Seventeen residues of aromatic and charge: redesigning a minibinder for a DUF4178 domain

The target is a DUF4178 domain-containing protein from the Terrabacteria group, and the sequence used here may be only one domain of it. The binder is a minibinder, a small protein of 72 residues. Each structure and each change in binding was computed, not measured, so whether any of these designs really binds is unknown.

Target sequence: MENIFIKLSNYGFHDTKITSISCSDLEVKIKFDDGIYFLDENGKEANLSNPVELILKINSSFDSSLNSFEIREYGRKMEYIELSQFQKYLVKNPFNIAMNYYSDFNNSILFDGGFPNKQIFLSIEGVEDVSIVNII

Starting binder sequence: MRRRRFFFYAQGGEPNGEAAEEVLGEFEASPVYKRLSEEQREQVRDFMSAMRFVSDPNAARFFLEKFLRYLQ

Here is the predicted structure of the unmutated complex.
Amino acid sequence: MENIFIKLSNYGFHDTKITSISCSDLEVKIKFDDGIYFLDENGKEANLSNPVELILKINSSFDSSLNSFEIREYGRKMEYIELSQFQKYLVKNPFNIAMNYYSDFNNSILFDGGFPNKQIFLSIEGVEDVSIVNII
Amino acid sequence: MRRRRFFFYAQGGEPNGEAAEEVLGEFEASPVYKRLSEEQREQVRDFMSAMRFVSDPNAARFFLEKFLRYLQ
């Protein structure tokens, strides 16, 4: 089976903003109203895209819950928050992505980012397929 | 685990391995590590070695927690 995140290899999420997230059935949809980067042949950020939506198709044997963590101070423990709470934060501010990671042992994407005064790990596991589509 | 393709497209920093080393040292001293088989310990060390692109120790701890669930 091919690494499904190869489809994202020409895109960069560093310093981009999540503006909306929803989860229904076996799909997680993440909007980037300000776009994401195209990466050049050296892996460096080049042009910003138009607004796009990242669509993650979740394996049917995986519950479509999101794992979110909030880290406020040096040495503090992370706490799980629910998708609904994360969505409430998005009403006030976009989620700024500081770093992102792909992991193939559990087919996951981790967005390490935050809101003002909040660091949050947004992790989606059990990803079976990915696509990026333009927002009209 | 025969082939591990961890963190192929890490973004936002240069790799140096310090976070992974810190977290591995903490874990190797823990009762959880001591209960692992030698094969599982090797898998953990290989996993942590692949996390050299993870610059935040909290992200490294997060991934280690997820990996330990995978081993069970």

The site on the target is mostly a face of neighboring strands. Its greasy and aromatic part includes Y101, Y102, L110 and F121, with F105 on a nearby loop. Charged residues surround it: D104 beside F105, and E70, R72, D112 and E125 on the strands. The starting binder meets this face with two elements. Its N-terminal segment, from R5 to A10, runs along the target's Y101 to F105, and its last helix, helix 4, lays N58, A59, F62, F63, K66, F67 and Y70 across the strands. F47, on helix 3, adds another contact to the target's F105. Each mutant below was built on the running best, which at first is this starting design.

The first mutant was R5→K/A10→G, with both replacements in the N-terminal segment. It was predicted to bind about as tightly as the starting design, which stayed the running best. R5 had made a backbone hydrogen bond to the target's D104, and K5 kept only a light touch there. A10 had packed against the target's Y101, while G10 only grazed N100 and Y101. Neither contact seems to have carried much weight, though a gain and a loss could also have cancelled.

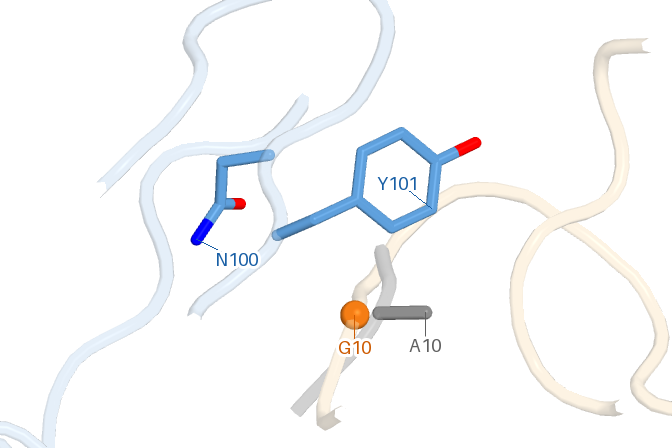
Close-up of A10→G, with the old side chain in gray, the new one in orange and the target's N100 and Y101 in blue. Throughout, dashed lines are the polar contacts of just the one model drawn; the discussion ignores those that don't recur across predictions.

Next came N58→R, near the start of helix 4. The modelled interaction got stronger, and this mutant became the running best. N58 had packed on the target's F121 alone; R58 lay against both F121 and Y74. A likely reason is length, since arginine has a long, partly greasy stem that can cover more aromatic surface than asparagine. Elsewhere, the binder's Q11 now packed on the target's G12, and its R69 formed a salt bridge with E70.

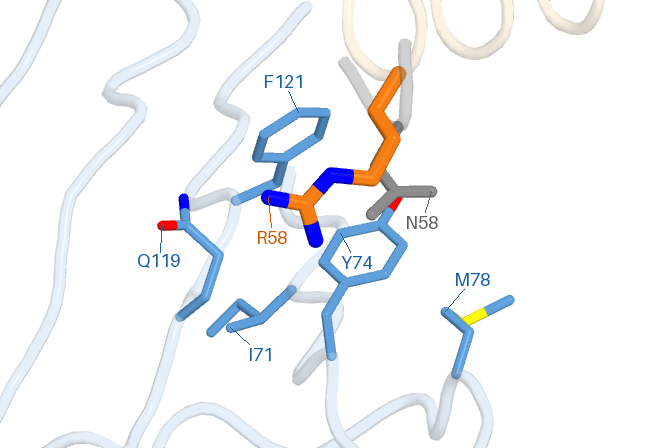
Close-up of N58→R, with the target's I71, Y74, M78, Q119 and F121.

The mutant S55→E/F63→R changed a loop residue and one in the middle of helix 4. It was predicted to bind far more weakly, so the running best stayed. S55 had only grazed the target's M99 and Y101, but F63 had packed on Y101, S103 and L110. The model could place neither new side chain with confidence. Arginine's charge probably suits that largely greasy pocket poorly, although the pair can't be separated.

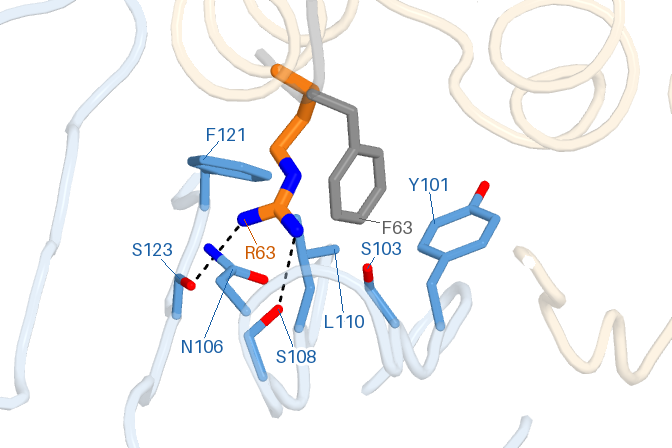
Close-up of F63→R, with the target's Y101, S103, N106, S108, L110, F121 and S123.

F6→M/F47→N altered two residues that both packed on the target's F105, one from the N-terminal loop and one from helix 3. The pair was computed to be unfavorable, and the running best was kept. M6 still packed on F105, but N47 held no steady contact with the target. Asparagine is small and polar, so the lost contact at 47 may explain the result, though methionine could have contributed.

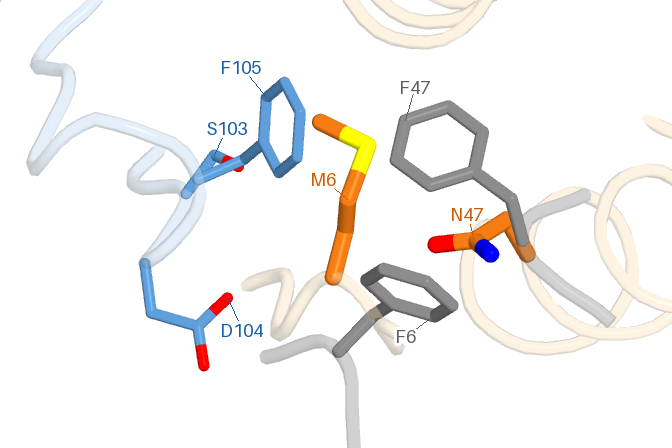
Close-up of F6→M and F47→N, with the target's S103, D104 and F105.

F63→Y returned to the middle of helix 4 with a milder change. The modelled interaction was essentially unchanged, and the running best stayed. Y63 packed on the same three target residues as F63: Y101, S103 and L110. Tyrosine keeps the aromatic ring, which probably explains why it was tolerated. New contacts appeared in the N-terminal segment, including a salt bridge from R4 to the target's D104, but they brought no predicted gain.

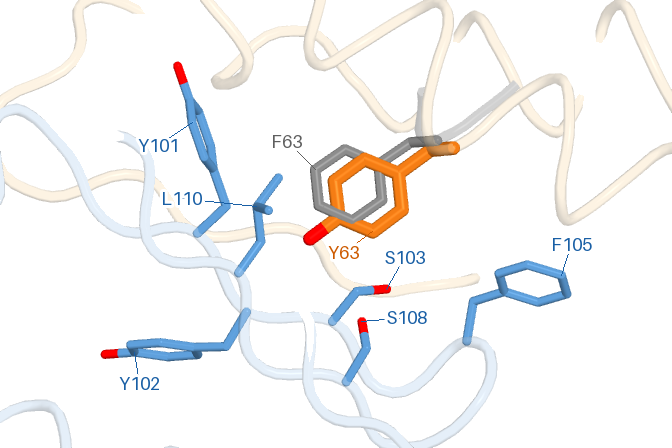
Close-up of F63→Y, with the target's Y101, Y102, S103, F105, S108 and L110.

In A59→G/E65→I, both replacements sat on helix 4. This mutant was predicted to bind far more weakly and was not carried forward. A59 had packed on the target's Y101 and F121, and E65 had formed a salt bridge with R72. Neither new residue was placed with confidence. Glycine has no side chain to fill the space, and isoleucine has no charge to pair with R72; either loss, or both, could be responsible.

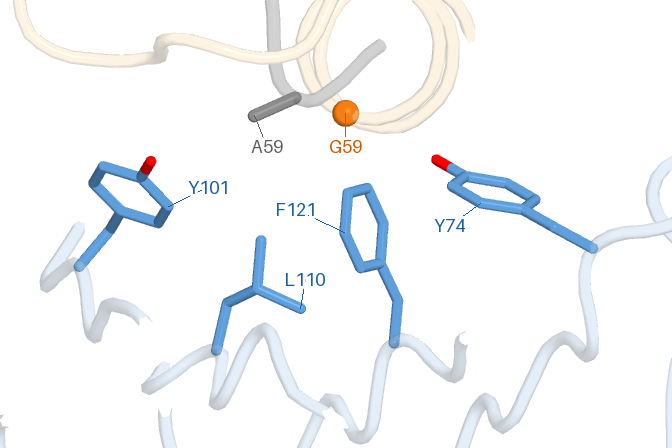
Close-up of A59→G, with the target's Y74, Y101, L110 and F121.

R58→L tested a greasy side chain where the arginine had been introduced. The prediction barely moved, so R58 stayed in the running best. L58 packed on the same target residues, Y74 and F121. That suggests contact with these two rings matters more here than a positive charge. Two contacts elsewhere disappeared, Q11 against the target's G12 and F62 against its E70, without a visible cost.

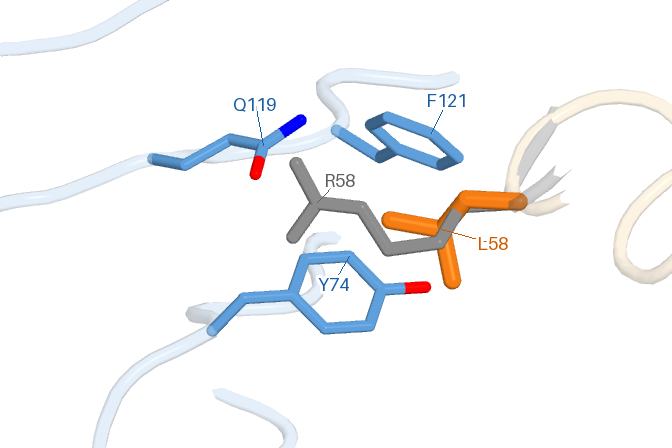
Close-up of R58→L, with the target's Y74, Q119 and F121.

F47→Y, on helix 3, was computed to be neutral, leaving the running best in place. Y47 packed on the target's F105 just as F47 had, and the aromatic ring common to both is the likely reason. Farther away, the binder's R4 gained a hydrogen bond to the backbone of the target's D104, while Q11 lost its packing on G12.

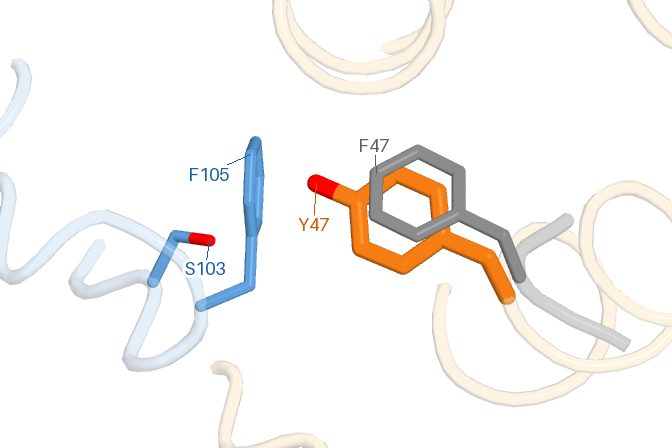
Close-up of F47→Y, with the target's S103 and F105.

F47→D/K66→R paired the same helix 3 position with one on helix 4. It was predicted to bind far more weakly, and the running best stayed. R66 kept K66's salt bridges to the target's E70 and E125 and its packing on F105, and added a hydrogen bond to S123. D47, by contrast, had no steady contact with the target. A small, charged side chain is a poor partner for F105, so the replacement at 47 is the likelier problem, though it was not tested alone.

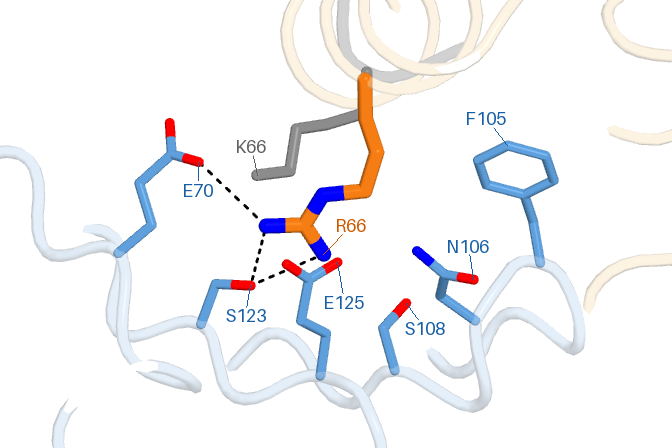
Close-up of K66→R, with the target's E70, F105, N106, S108, S123 and E125.

F7→W enlarged an aromatic residue in the N-terminal loop. The mutant was predicted to bind about as tightly as the running best, which was retained. F7 had packed on the target's N3 and D104 while its backbone hydrogen-bonded to D104. W7 kept all of this and added packing on Y102. The contacts don't explain why that extra surface brought no predicted benefit.

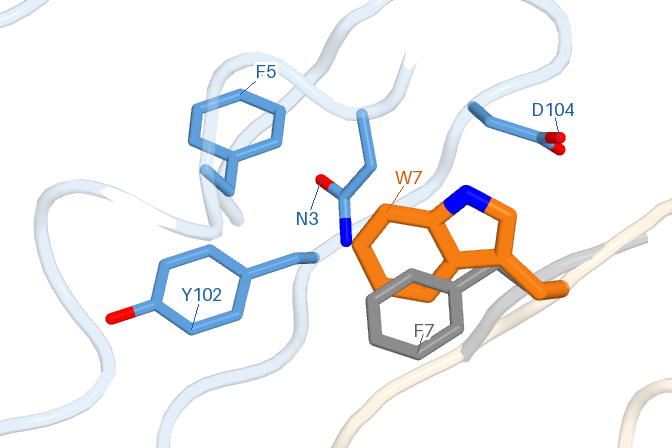
Close-up of F7→W, with the target's N3, F5, Y102 and D104.

F8→A/F67→H changed one phenylalanine in strand 1 and another on helix 4. The modelled interaction got far weaker, and the running best was unchanged. F8 had packed on the target's S103 and F67 on its F105. Neither replacement was placed with confidence. Alanine offers much less surface and histidine is more polar than phenylalanine, so both may have hurt, in shares that can't be told apart.

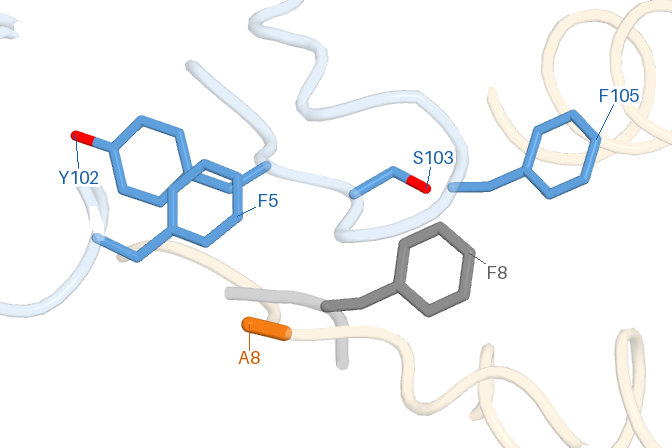
Close-up of F8→A, with the target's F5, Y102, S103 and F105.

F8→Y/F67→L revisited both positions with bulkier or greasier choices. It was predicted to bind more weakly, and was set aside. Y8 no longer packed on the target's S103, though its backbone paired with that of Y102. L67 still packed on F105, but the neighboring K66 lost its own packing there. Leucine lacks an aromatic ring to set against F105, which may matter, yet the contacts don't say which replacement was at fault.

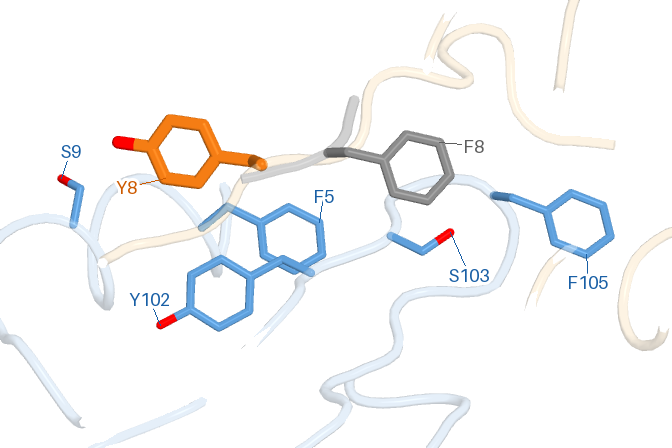
Close-up of F8→Y, with the target's F5, S9, Y102, S103 and F105.

R5→Y put an aromatic residue into the N-terminal loop. The computed change was negligible, so the running best kept R5. In that design R5 only brushed the target's D104, and Y5 did the same. With so little contact on either side of the change, a flat result is unsurprising.

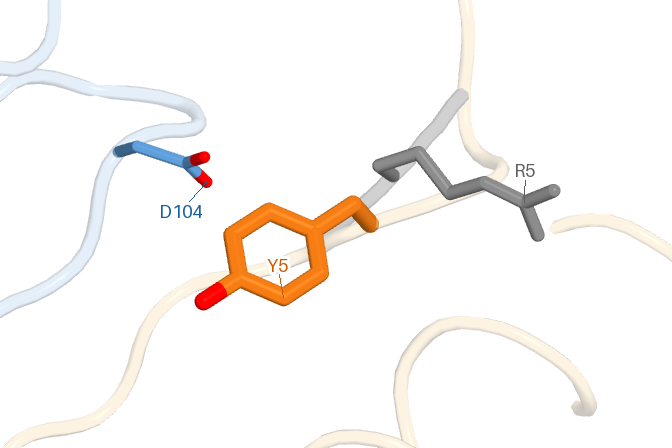
Close-up of R5→Y, with the target's D104.

F6→K/E65→D combined a loop residue with one on helix 4. It was predicted to bind far more weakly, and the running best stayed. F6 had packed on the target's F105, whereas K6 only skimmed D104. E65 had held a salt bridge with R72, which the shorter D65 hardly reached. Losing aromatic contact and losing a charge pair are both plausible causes, and this mutant doesn't separate them.

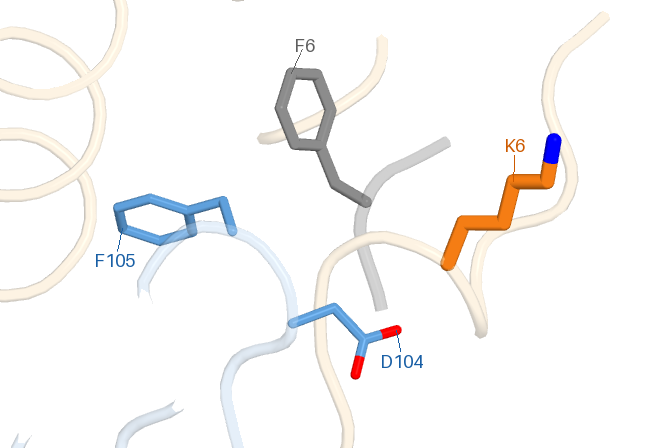
Close-up of F6→K, with the target's D104 and F105.

R4→A/A10→V changed two residues of the N-terminal segment. The pair was computed to be unfavorable and was not kept. R4 had scarcely touched the target's D104, and A4 was no different. A10 had packed on Y101; V10 only grazed M99 and N100. The lost contact can't be the whole story, because the mutant with G10 also loosened it at no predicted cost. The contacts leave this result unexplained.

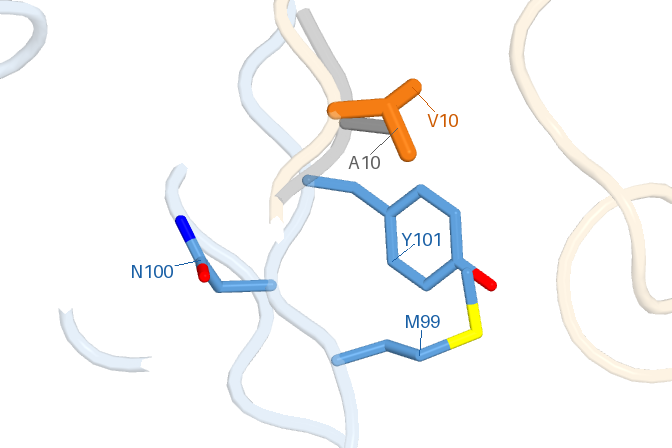
Close-up of A10→V, with the target's M99, N100 and Y101.

F63→W/R69→H put a larger aromatic in the middle of helix 4 and changed a charged residue further along it. The modelled interaction got stronger, and this mutant became the running best. W63 packed on the target's Y101, F105 and L110, gaining F105 but giving up S103. R69 had bridged to E70 while sitting near the like charge of R72; H69 made no steady contact. The binder's Q11 also gained a hydrogen bond to the backbone of the target's Y11 and packing on N100. Tryptophan's broad ring system suits this greasy patch, but the share due to H69 is unknown.

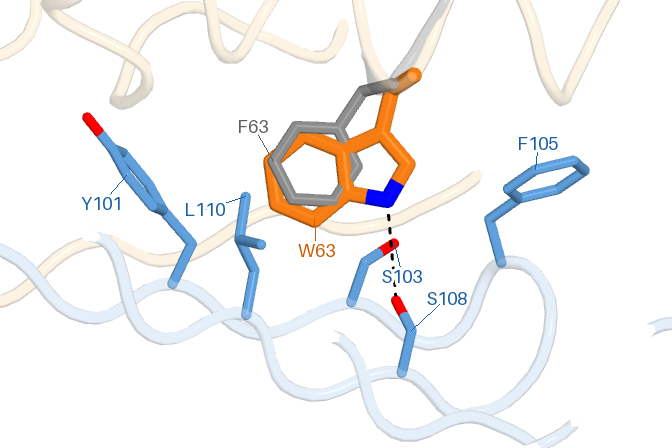
Close-up of F63→W, with the target's Y101, S103, F105, S108 and L110.

F7→W was then tried again, now alongside W63 and H69. This time it was predicted to bind more tightly, and it became the running best. F7 had packed on the target's F5, with backbone hydrogen bonds to S103 and D104. W7 kept those and also packed on N3, Y102, S103 and D104, with a further hydrogen bond to D104. The larger aromatic surface probably helps, and the altered surroundings may be why it counted here and not before.

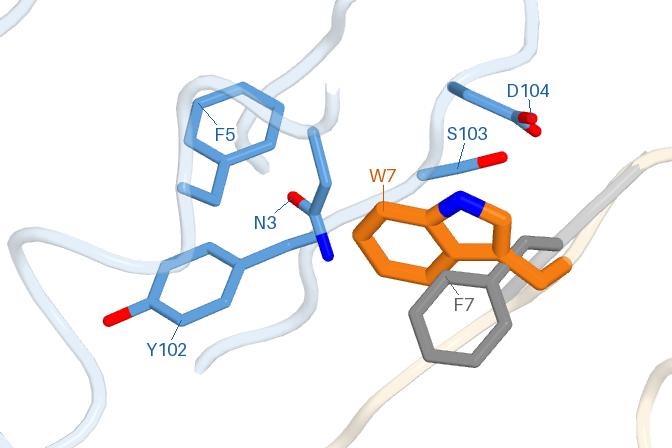
Close-up of F7→W, with the target's N3, F5, Y102, S103 and D104.

That last mutant is the overall best. It carries F7→W, N58→R, F63→W and R69→H, and is predicted to bind far more tightly than the starting design.

Final binder sequence: MRRRRFWFYAQGGEPNGEAAEEVLGEFEASPVYKRLSEEQREQVRDFMSAMRFVSDPRAARFWLEKFLHYLQ

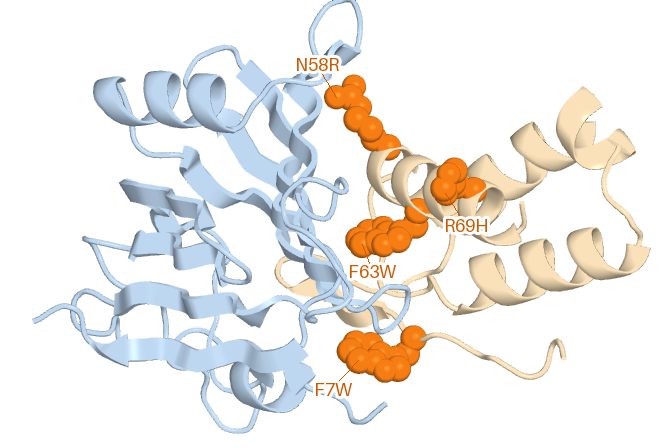
The whole final complex, with the target in pale blue, the binder in pale orange and the side chains that differ from the start as orange spheres.

What does this target want from a binder? Above all, the predictions favor aromatic side chains around its F105. Position 47 accepted phenylalanine or tyrosine, while asparagine and aspartate appeared only in weaker pairs. Phenylalanine at 6 and 67 looks worth keeping, since every mutant that replaced either was predicted to be weaker, though always with a second change. The same caution applies to F8.

Position 63 faces the target's Y101 and L110 and wants an aromatic: phenylalanine and tyrosine were equivalent, tryptophan came with a gain, and arginine came with a large loss. Position 58 wants a side chain long enough to cover both Y74 and F121, and arginine or leucine will do. Tryptophan at 7 is favored next to W63 and H69, but was neutral without them.

Charge belongs at the edges. A glutamate at 65 can pair with the target's R72, and a lysine at 66 with E70 and E125. A59 fits closely against Y101 and F121, and glycine there is best avoided, though its test was also a paired one. Position 5 seems tolerant, and position 10 is safest left as alanine. What to avoid is a charged or small polar residue facing F105 or the Y101 and L110 patch. One question remains open: the binder's D56 sits near the target's D112, a like charge, and no replacement was tried there.